Shaping a nanobody to the helical face of a prophage protein

A surface that mixes charged and oily side chains poses an awkward chemical problem: covering the oily groups also draws water away from the charges beside them, which then need other partners. The target here, a bacterial DNA-binding prophage protein, presents such a surface on its helices and adjoining loops. All effects on binding described below, like the structures behind them, are computed and have not been measured.

The target sequence is: MGLTKDFRQTVQARAARDPAFRRALFQEAVQTLLQGDIDAGRAAIRDYINATLGFEKLSAALGRPQKSLMRMFGPGGNPTAENLLGVIGVLQVKTGVHLEVRAVADAA

The starting binder is a nanobody of 116 residues: QLQLVESGGGLVQAGGSLRLSCTASGSSYDMGWFRQGPGKEREFVAVISHLGGVTYYVDSVKGRFTISRDNAKNTLYLQMNSLKSEDTAVYYCAANDPDNSDKEYWGKGTRVTVSS

Computed backbone of the complex, before any changes:
Amino acid sequence: MGLTKDFRQTVQARAARDPAFRRALFQEAVQTLLQGDIDAGRAAIRDYINATLGFEKLSAALGRPQKSLMRMFGPGGNPTAENLLGVIGVLQVKTGVHLEVRAVADAA
Amino acid sequence: QLQLVESGGGLVQAGGSLRLSCTASGSSYDMGWFRQGPGKEREFVAVISHLGGVTYYVDSVKGRFTISRDNAKNTLYLQMNSLKSEDTAVYYCAANDPDNSDKEYWGKGTRVTVSS
């Protein structure tokens, strides 16, 4: 039998007090999506959600059913770009991590 | 329904090293290590992101312990170096259910004893 909440609560408590940890998780997830690895990127967004506000609070913030959001980031999910980017937008606001994008040219 | 099996525990001298393994029966989980010392509550040791690019450690083990994972084998590792008597504990592998964030899975634990 699993021990409900001990793992999640421990990680969430650290993420709440450690902005560098939150930034690293979120940056890994979004960069993976931008590189075109959508499956890995969705899994990393799931990690970030679980480490920060959780799907219950995300559901409340988006006004969408919690189970629908969990499916979006679970195995076999296929969210629209609108839904995926909408979630990323809410995560920036709710977790206090603002992402900026820089374009860098490959070396010749 | 996820099965987690730890191995690699044992008796080791202070200053020694030990590598713990945890094999999962499935993939796509966040994973970490916890430990429970004699007469103490279970405490967090380390966590690793699903992709393996982000790690986090309790302060008392930083620089001595390294968490890693091999997703092809569904296996989580904890390399423990420069072991101290304070590291004596039962070490537990843990994972979160990807479909239910309130449900966690835990192994039965592997015992690590560090002698002086």
């Amino acid at each position: 039998m699993g021990l409900t909440k001990d793992f999640r609560q421990t990680v969430q408590a650290r993420a709440a007090r450690d902005p560098a940890f939150r930034r690293a998780l979120f940056q890994e997830a979004v960069q993976t999506l931008l590189q075109g690895d959508i499956d890995a990127g969705r899994a990393a967004i799931r990690d970030y959600i679980n480490a920060t506000l959780g799907f219950e609070k995300l559901s409340a913030a988006l006004g969408r059913p919690q189970k629908s959001l969990m499916r979006m980031f679970g195995p076999g999910g296929n969210p629209t770009a609108e839904n995926l980017l909408g979630v990323i937008g809410v995560l920036q606001v709710k977790t206090g991590v603002h992402l900026e994008v820089r374009a860098v040219a490959d070396a010749a | 329904q996820l099965q987690l099996v730890e191995s690699g525990g044992g008796l080791v001298q202070a200053g020694g090293s030990l590598r713990l393994s945890c094999t999962a029966s499935g993939s796509s989980y966040d994973m970490g290590w916890f430990r429970q010392g004699p007469g103490k509550e279970r405490e967090f040791v380390a966590v690793i992101s699903h992709l393996g690019g982000v790690t986090y450690y309790v302060d008392s083990v930083k620089g001595r312990f390294t968490i890693s994972r091999d997703n092809a084998k569904n296996t989580l590792y904890l390399q423990m170096n420069s072991l101290k008597s304070e590291d004596t504990a039962v070490y537990y592998c843990a994972a979160n259910d990807p479909d239910n964030s309130d449900k966690e899975y835990w192994g039965k634990g592997t015992r690590v004893t560090v002698s002086s």

Residues are numbered sequentially along each chain, with no antibody numbering scheme. Each variant is made from, and compared with, the working design, meaning the best one so far.

The first variant combines D30K and V54R. Binder Asp30 lies against target Phe7 and the like-charged Asp47, while binder Val54 nestles among target Phe21, Ala24, Leu25 and Glu28. There is reason to expect that the pair makes binding far weaker. No reliable bound arrangement emerges, and neither swap is kept. Arginine may be too long and polar for valine's niche, although the two effects cannot be separated.

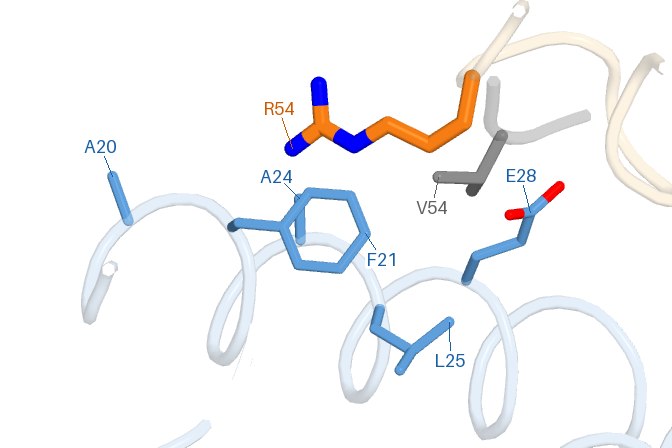
The V54R swap, with the old side chain gray, the new one orange, and target residues including Phe21, Leu25 and Glu28 blue. Only one of the repeated predictions is pictured each time, with dashes for its possible hydrogen bonds; the text counts only contacts that most of the models share.

S49K and D102H replace binder Ser49, which hydrogen-bonds to target Glu28, and binder Asp102, which forms a salt bridge with target Arg8. Upon these swaps, the complex is predicted to form less readily. The binder cannot be placed with confidence, plausibly because two matched polar pairings are disturbed together.

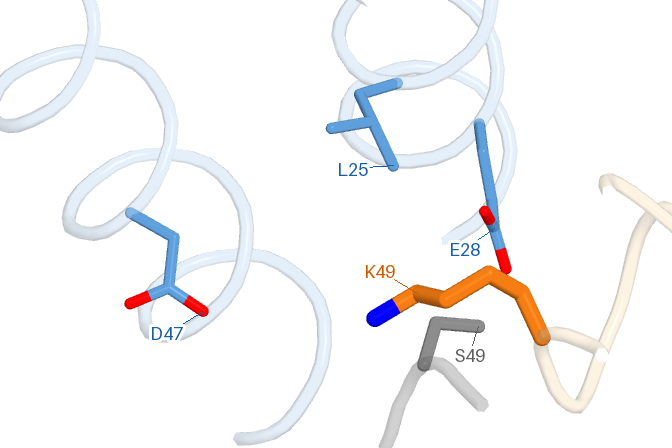
S49K beside target Leu25, Glu28 and Asp47.

H50Y and N100R alter binder His50, which grazes target Ala43 and Asp47, and binder Asn100, which has no lasting partner. This variant is classed as enhancing predicted affinity, and it becomes the working design. Tyr50 rests on target Ala43 and bonds through its backbone to Asp47, while Arg100 only brushes target Arg46. The contacts suggest a closer fit around the tyrosine, but neither swap is tested alone.

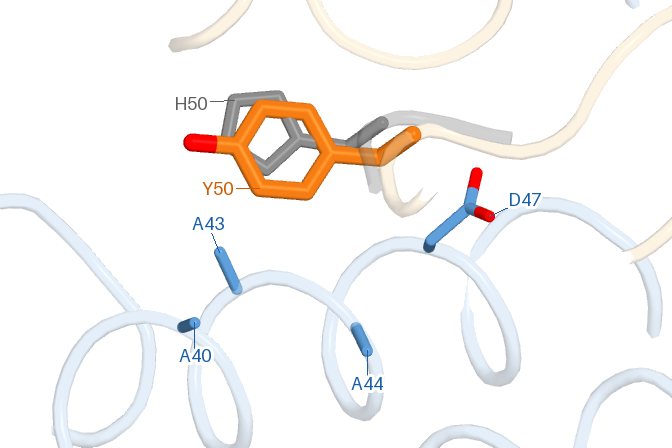
H50Y with target Ala40, Ala43, Ala44 and Asp47.

V54I adds one carbon to the binder valine held by target Phe21, Ala24, Leu25 and Glu28. Predicted binding deteriorates sharply, and no dependable complex is found. Since isoleucine is as oily as valine, the likely difficulty is size or shape.

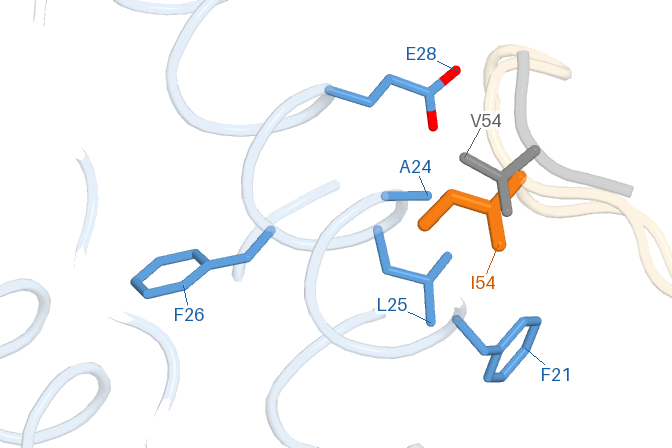
V54I, laid onto the earlier design's pose, near target Phe21, Ala24, Leu25 and Glu28.

A94S adds a hydroxyl to binder Ala94, which touches target Phe7. There is reason to expect that this makes binding weaker. The serine scarcely reaches the ring, and binder Tyr50 loses its hold on target Ala43 and Asp47, although binder Tyr56 gains a hydrogen bond to target Arg17. A polar group probably suits the aromatic neighbour less well than a methyl.

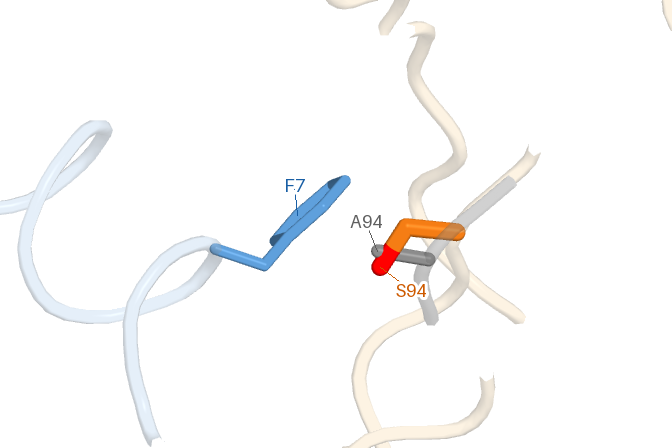
A94S next to target Phe7.

D99E lengthens binder Asp99, which skims target Arg46, Met70 and Pro75. Upon this swap, the modelled complex forms about as readily, and the working design stays unchanged. Glu99 settles against target Pro75, but extra reach with the same charge apparently adds little.

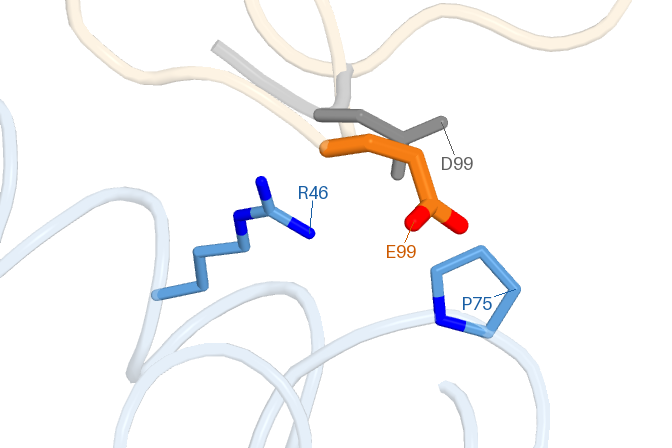
D99E with target Arg46 and Pro75.

N96L and E104L replace two binder residues that lie on target Phe7. Glu104 also sits against the like-charged target Asp6 and hydrogen-bonds to the backbone of Phe7 and Arg8. The variant is classed as strongly reducing predicted affinity, and its placement is uncertain. Leucine cannot make those hydrogen bonds, which may account for part of the loss.

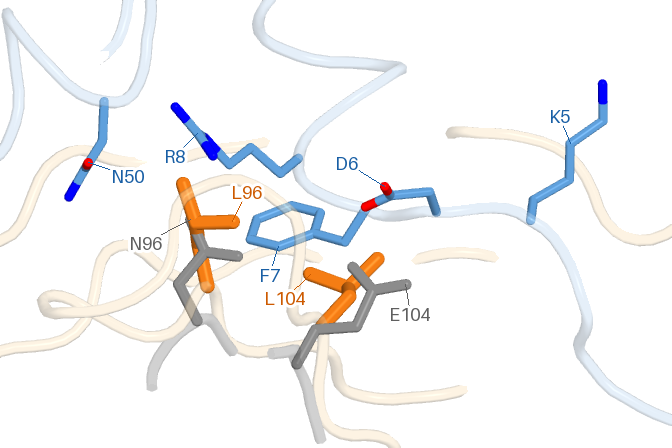
N96L and E104L, laid onto the earlier design's pose, near target Asp6, Phe7, Arg8 and Asn50.

L51K and V54M change binder Leu51, which contacts target Glu28, Thr32 and Ala44, and binder Val54 in its niche by target Phe21. Computed binding deteriorates greatly, leaving no trustworthy structure. Methionine may overfill the niche, as isoleucine seems to, though the lysine could also contribute.

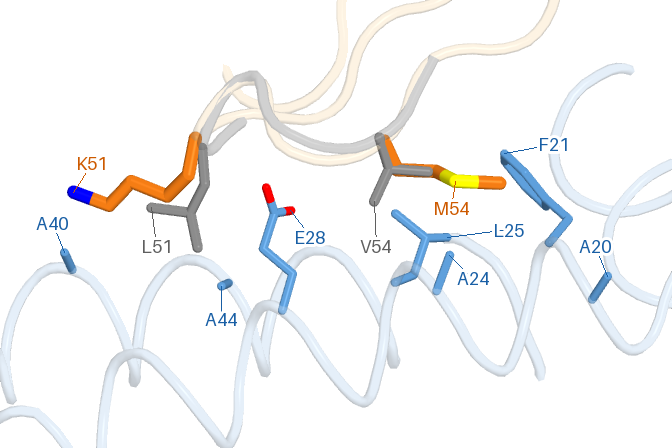
L51K and V54M, laid onto the earlier design's pose, with target Phe21, Leu25, Glu28 and Ala44.

N96I alone replaces the binder asparagine that leans on target Phe7. There is reason to expect that it makes binding much weaker. No convincing pose remains, so contacts cannot explain the loss. A branched, nonpolar side chain may simply fit badly here, even beside an aromatic ring.

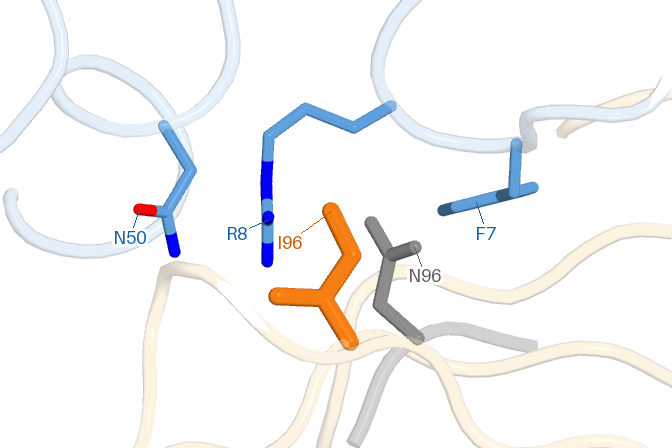
N96I near target Phe7, Arg8 and Asn50.

L51N and V54Y revisit the binder pair flanking target Glu28, with Leu51 toward target Thr32 and Val54 toward target Phe21. Upon these swaps, the complex is predicted to form far less readily, and its geometry is unresolved. The bulk of tyrosine, the loss of leucine's oily surface, or both could be responsible.

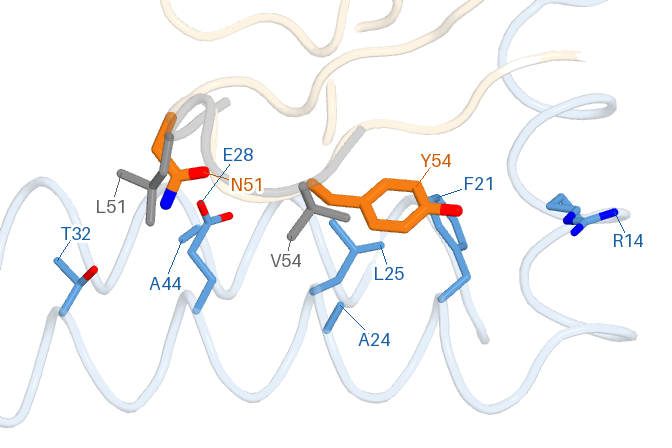
L51N and V54Y, laid onto the earlier design's pose, with target Phe21, Glu28, Thr32 and Ala44.

Y29T and E104Y replace binder Tyr29, which lies on target Ala43 and Arg46, and binder Glu104, which bonds to the target backbone at Phe7 and Arg8. The computed classification is affinity-reducing. The binder shifts, setting Thr29 on target Ala40 and Tyr104 on target Thr4 and Phe7. New hydrogen bonds reach target Glu28 and Arg17, but they seem not to repay the loss of those made by binder Glu104 and Tyr50.

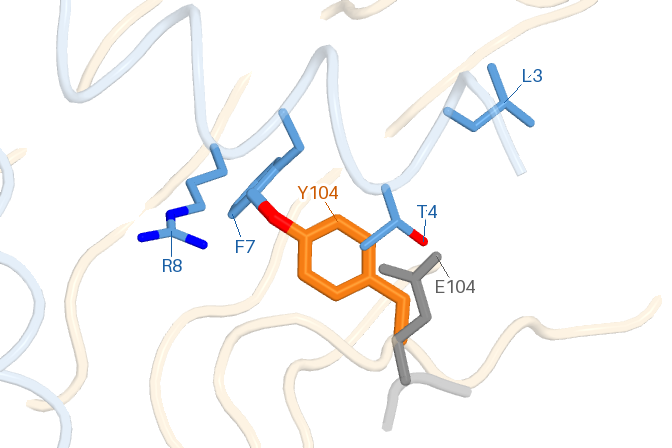
E104Y, with the old binder laid onto the new pose, beside target Leu3, Thr4, Phe7 and Arg8.

S49T and V54F enlarge binder Ser49, the partner of target Glu28, and binder Val54, the neighbour of target Phe21 and Leu25. Predicted binding deteriorates, with no well-defined complex. Crowding at position 54 is again plausible, although threonine's added methyl may matter too.

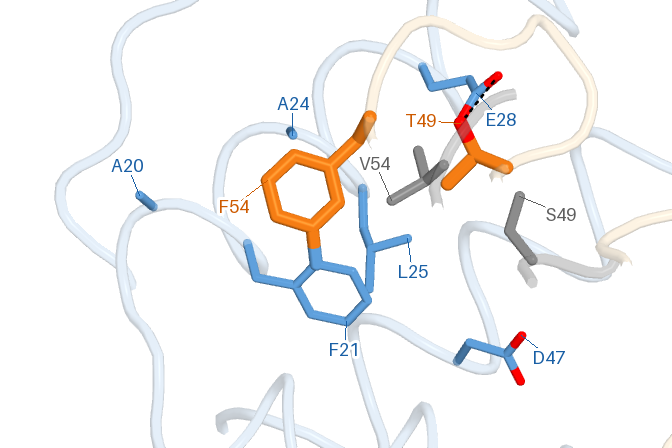
S49T and V54F among target Phe21, Leu25, Glu28 and Asp47.

D30N and R100D neutralise binder Asp30, which touches target Phe7 and Asp47, and reverse the charge of binder Arg100, at the fringe of target Arg46. There is reason to expect that together they make binding stronger, and both are carried forward. In a shifted pose, Asn30 stays on target Phe7 and Asp100 meets target Pro75. Binder Tyr29 leaves target Arg46 and gains Ala40 and Ala44, while binder Tyr50 releases target Ala43 and Asp47. Each swap removes a charge from near a like one, so either may relieve repulsion.

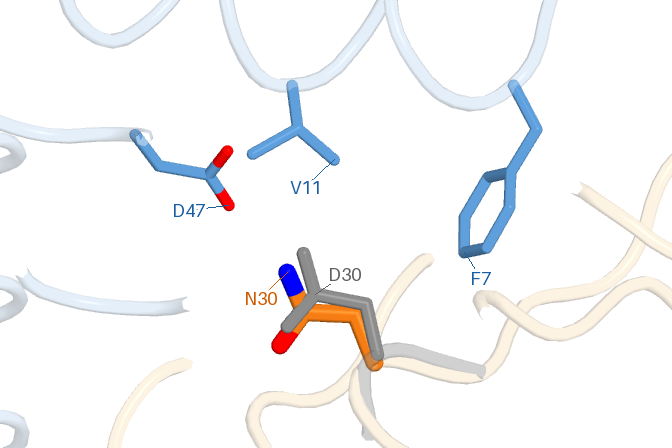
D30N, with the old binder laid onto the new pose, near target Phe7, Val11 and Asp47.

E104L alone replaces the binder glutamate that now touches target Phe7 and hydrogen-bonds to its backbone. Upon this swap, the modelled complex forms less readily. Leu104 finds no stable partner and binder Asn96 slips off target Phe7, though binder Tyr56 reaches target Thr10. Backbone amides near the start of a helix often welcome a carboxylate, a role leucine cannot fill, which may explain the loss.

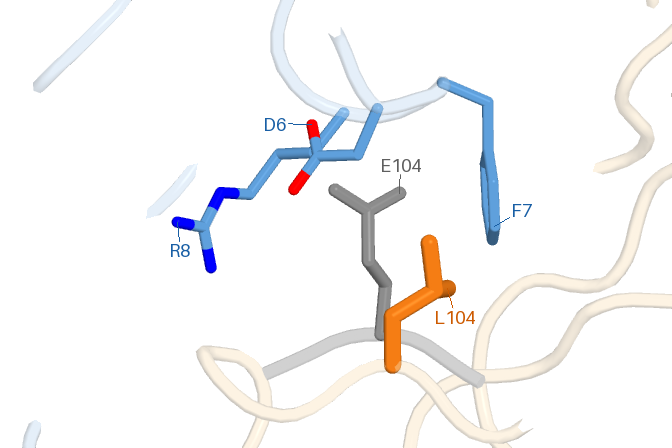
E104L beside target Asp6, Phe7 and Arg8.

D99R reverses the charge of binder Asp99. In the current pose, the aspartate forms a salt bridge with target Arg42, touches Pro75 and bonds to the Gly76 backbone, but also lies near target Asp39. The variant is classed as greatly enhancing predicted affinity and becomes the working design. Arg99 lies against target Asp39 as the binder moves again. Binder Asn30 trades target Phe7 for a hydrogen bond to Asp47, binder Phe34 moves from target Phe7 to Leu3, and binder Phe44 from target Thr10 to Phe7. As glutamate made little difference earlier, charge is the likely cause, perhaps helped by the repacking.

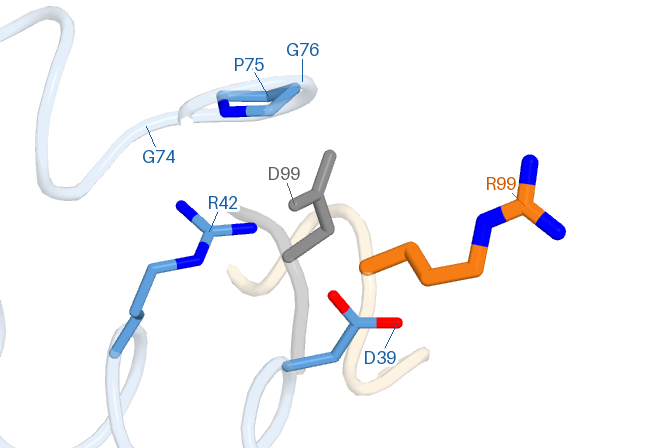
D99R with target Asp39, Arg42, Pro75 and Gly76.

G53A and R99K alter binder Gly53, whose backbone bonds to target Glu28, and binder Arg99, which rests on target Asp39. Predicted binding improves, and both swaps are kept. Ala53 retains the backbone bond and adds packing against Glu28, while Lys99 forms a salt bridge with Asp39. The backbone of binder Gly52 also engages target Glu28. Among other adjustments, binder Asn30 returns from target Asp47 to Phe7, and binder Val54 leaves target Ala24. Better enclosure of the glutamate and better charge pairing could each contribute.

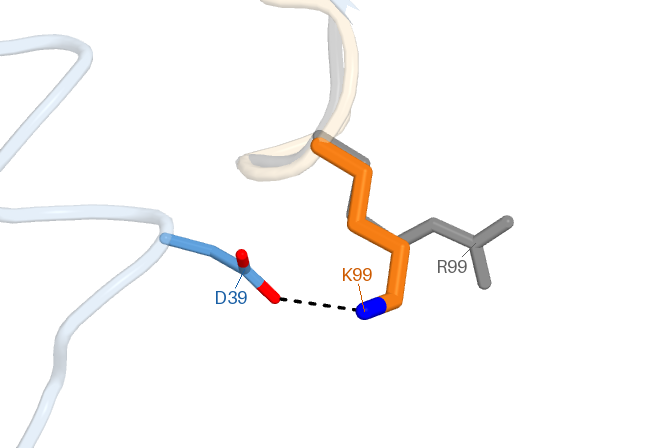
R99K beside target Asp39.

Y29F and G52E change binder Tyr29 and Gly52. The tyrosine lies along target Ala40, Ala43, Ala44 and Asp47, hydrogen-bonding to Asp47 and the backbone of Ala43 and Ala44, and the glycine's backbone bonds to target Glu28. There is reason to expect that these swaps make binding weaker. Phe29 keeps the packing without the hydrogen bonds, Glu52 keeps the backbone bond, and binder Glu104 gains contact with target Gly2. The missing hydroxyl is a likely cost, as may be a new acid near target Glu28.

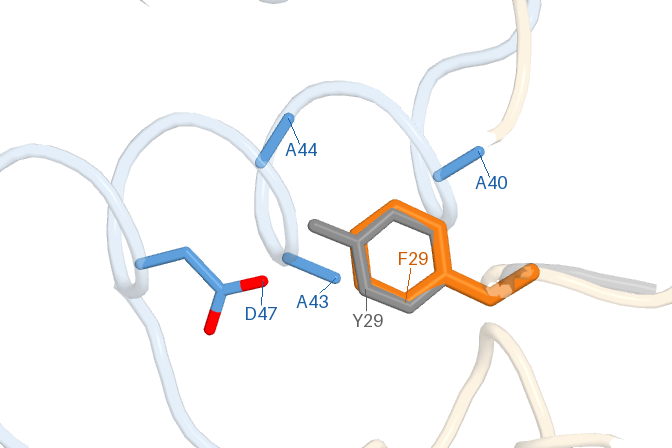
Y29F along target Ala40, Ala43, Ala44 and Asp47.

The best design overall is the one produced by G53A and R99K. It differs from the start by D30N, H50Y, G53A, D99K and N100D, and is predicted to bind far better, with a confidently modelled interface.

Its sequence is: QLQLVESGGGLVQAGGSLRLSCTASGSSYNMGWFRQGPGKEREFVAVISYLGAVTYYVDSVKGRFTISRDNAKNTLYLQMNSLKSEDTAVYYCAANDPKDSDKEYWGKGTRVTVSS

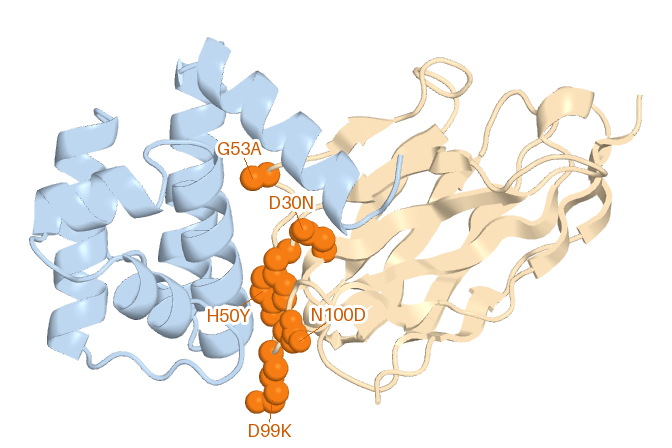
The whole final complex, with the target pale blue, the binder pale orange and the side chains that differ from the start as orange spheres.

The predictions favor a binder that answers this target's charges locally. That means a positive side chain at position 99 facing target Asp39, and an aspartate at 102 pairing with target Arg8 and Arg46, supported by binder Ser101. Neutral Asn30 and acidic Asp100 are favored as a pair. Target Glu28 is held by binder Ser49 and the backbone of residues 50 to 53, where Tyr50 also bonds to target Asp37 and Leu51 covers target Gln31, Thr32 and Gln35.

For the nonpolar patches, the predictions favor binder Tyr29, with its hydroxyl, along the target's alanines, and binder Phe34, Val47 and a compact Val54 over target Leu3, Phe7 and Phe21. Nearby, they favor keeping binder Ala94 and the polar Asn96 and Glu104, the latter two ending up hydrogen-bonded to target Thr4. They argue against side chains larger than valine at 54, oily replacements at 96 or 104, and an acid facing target Asp39.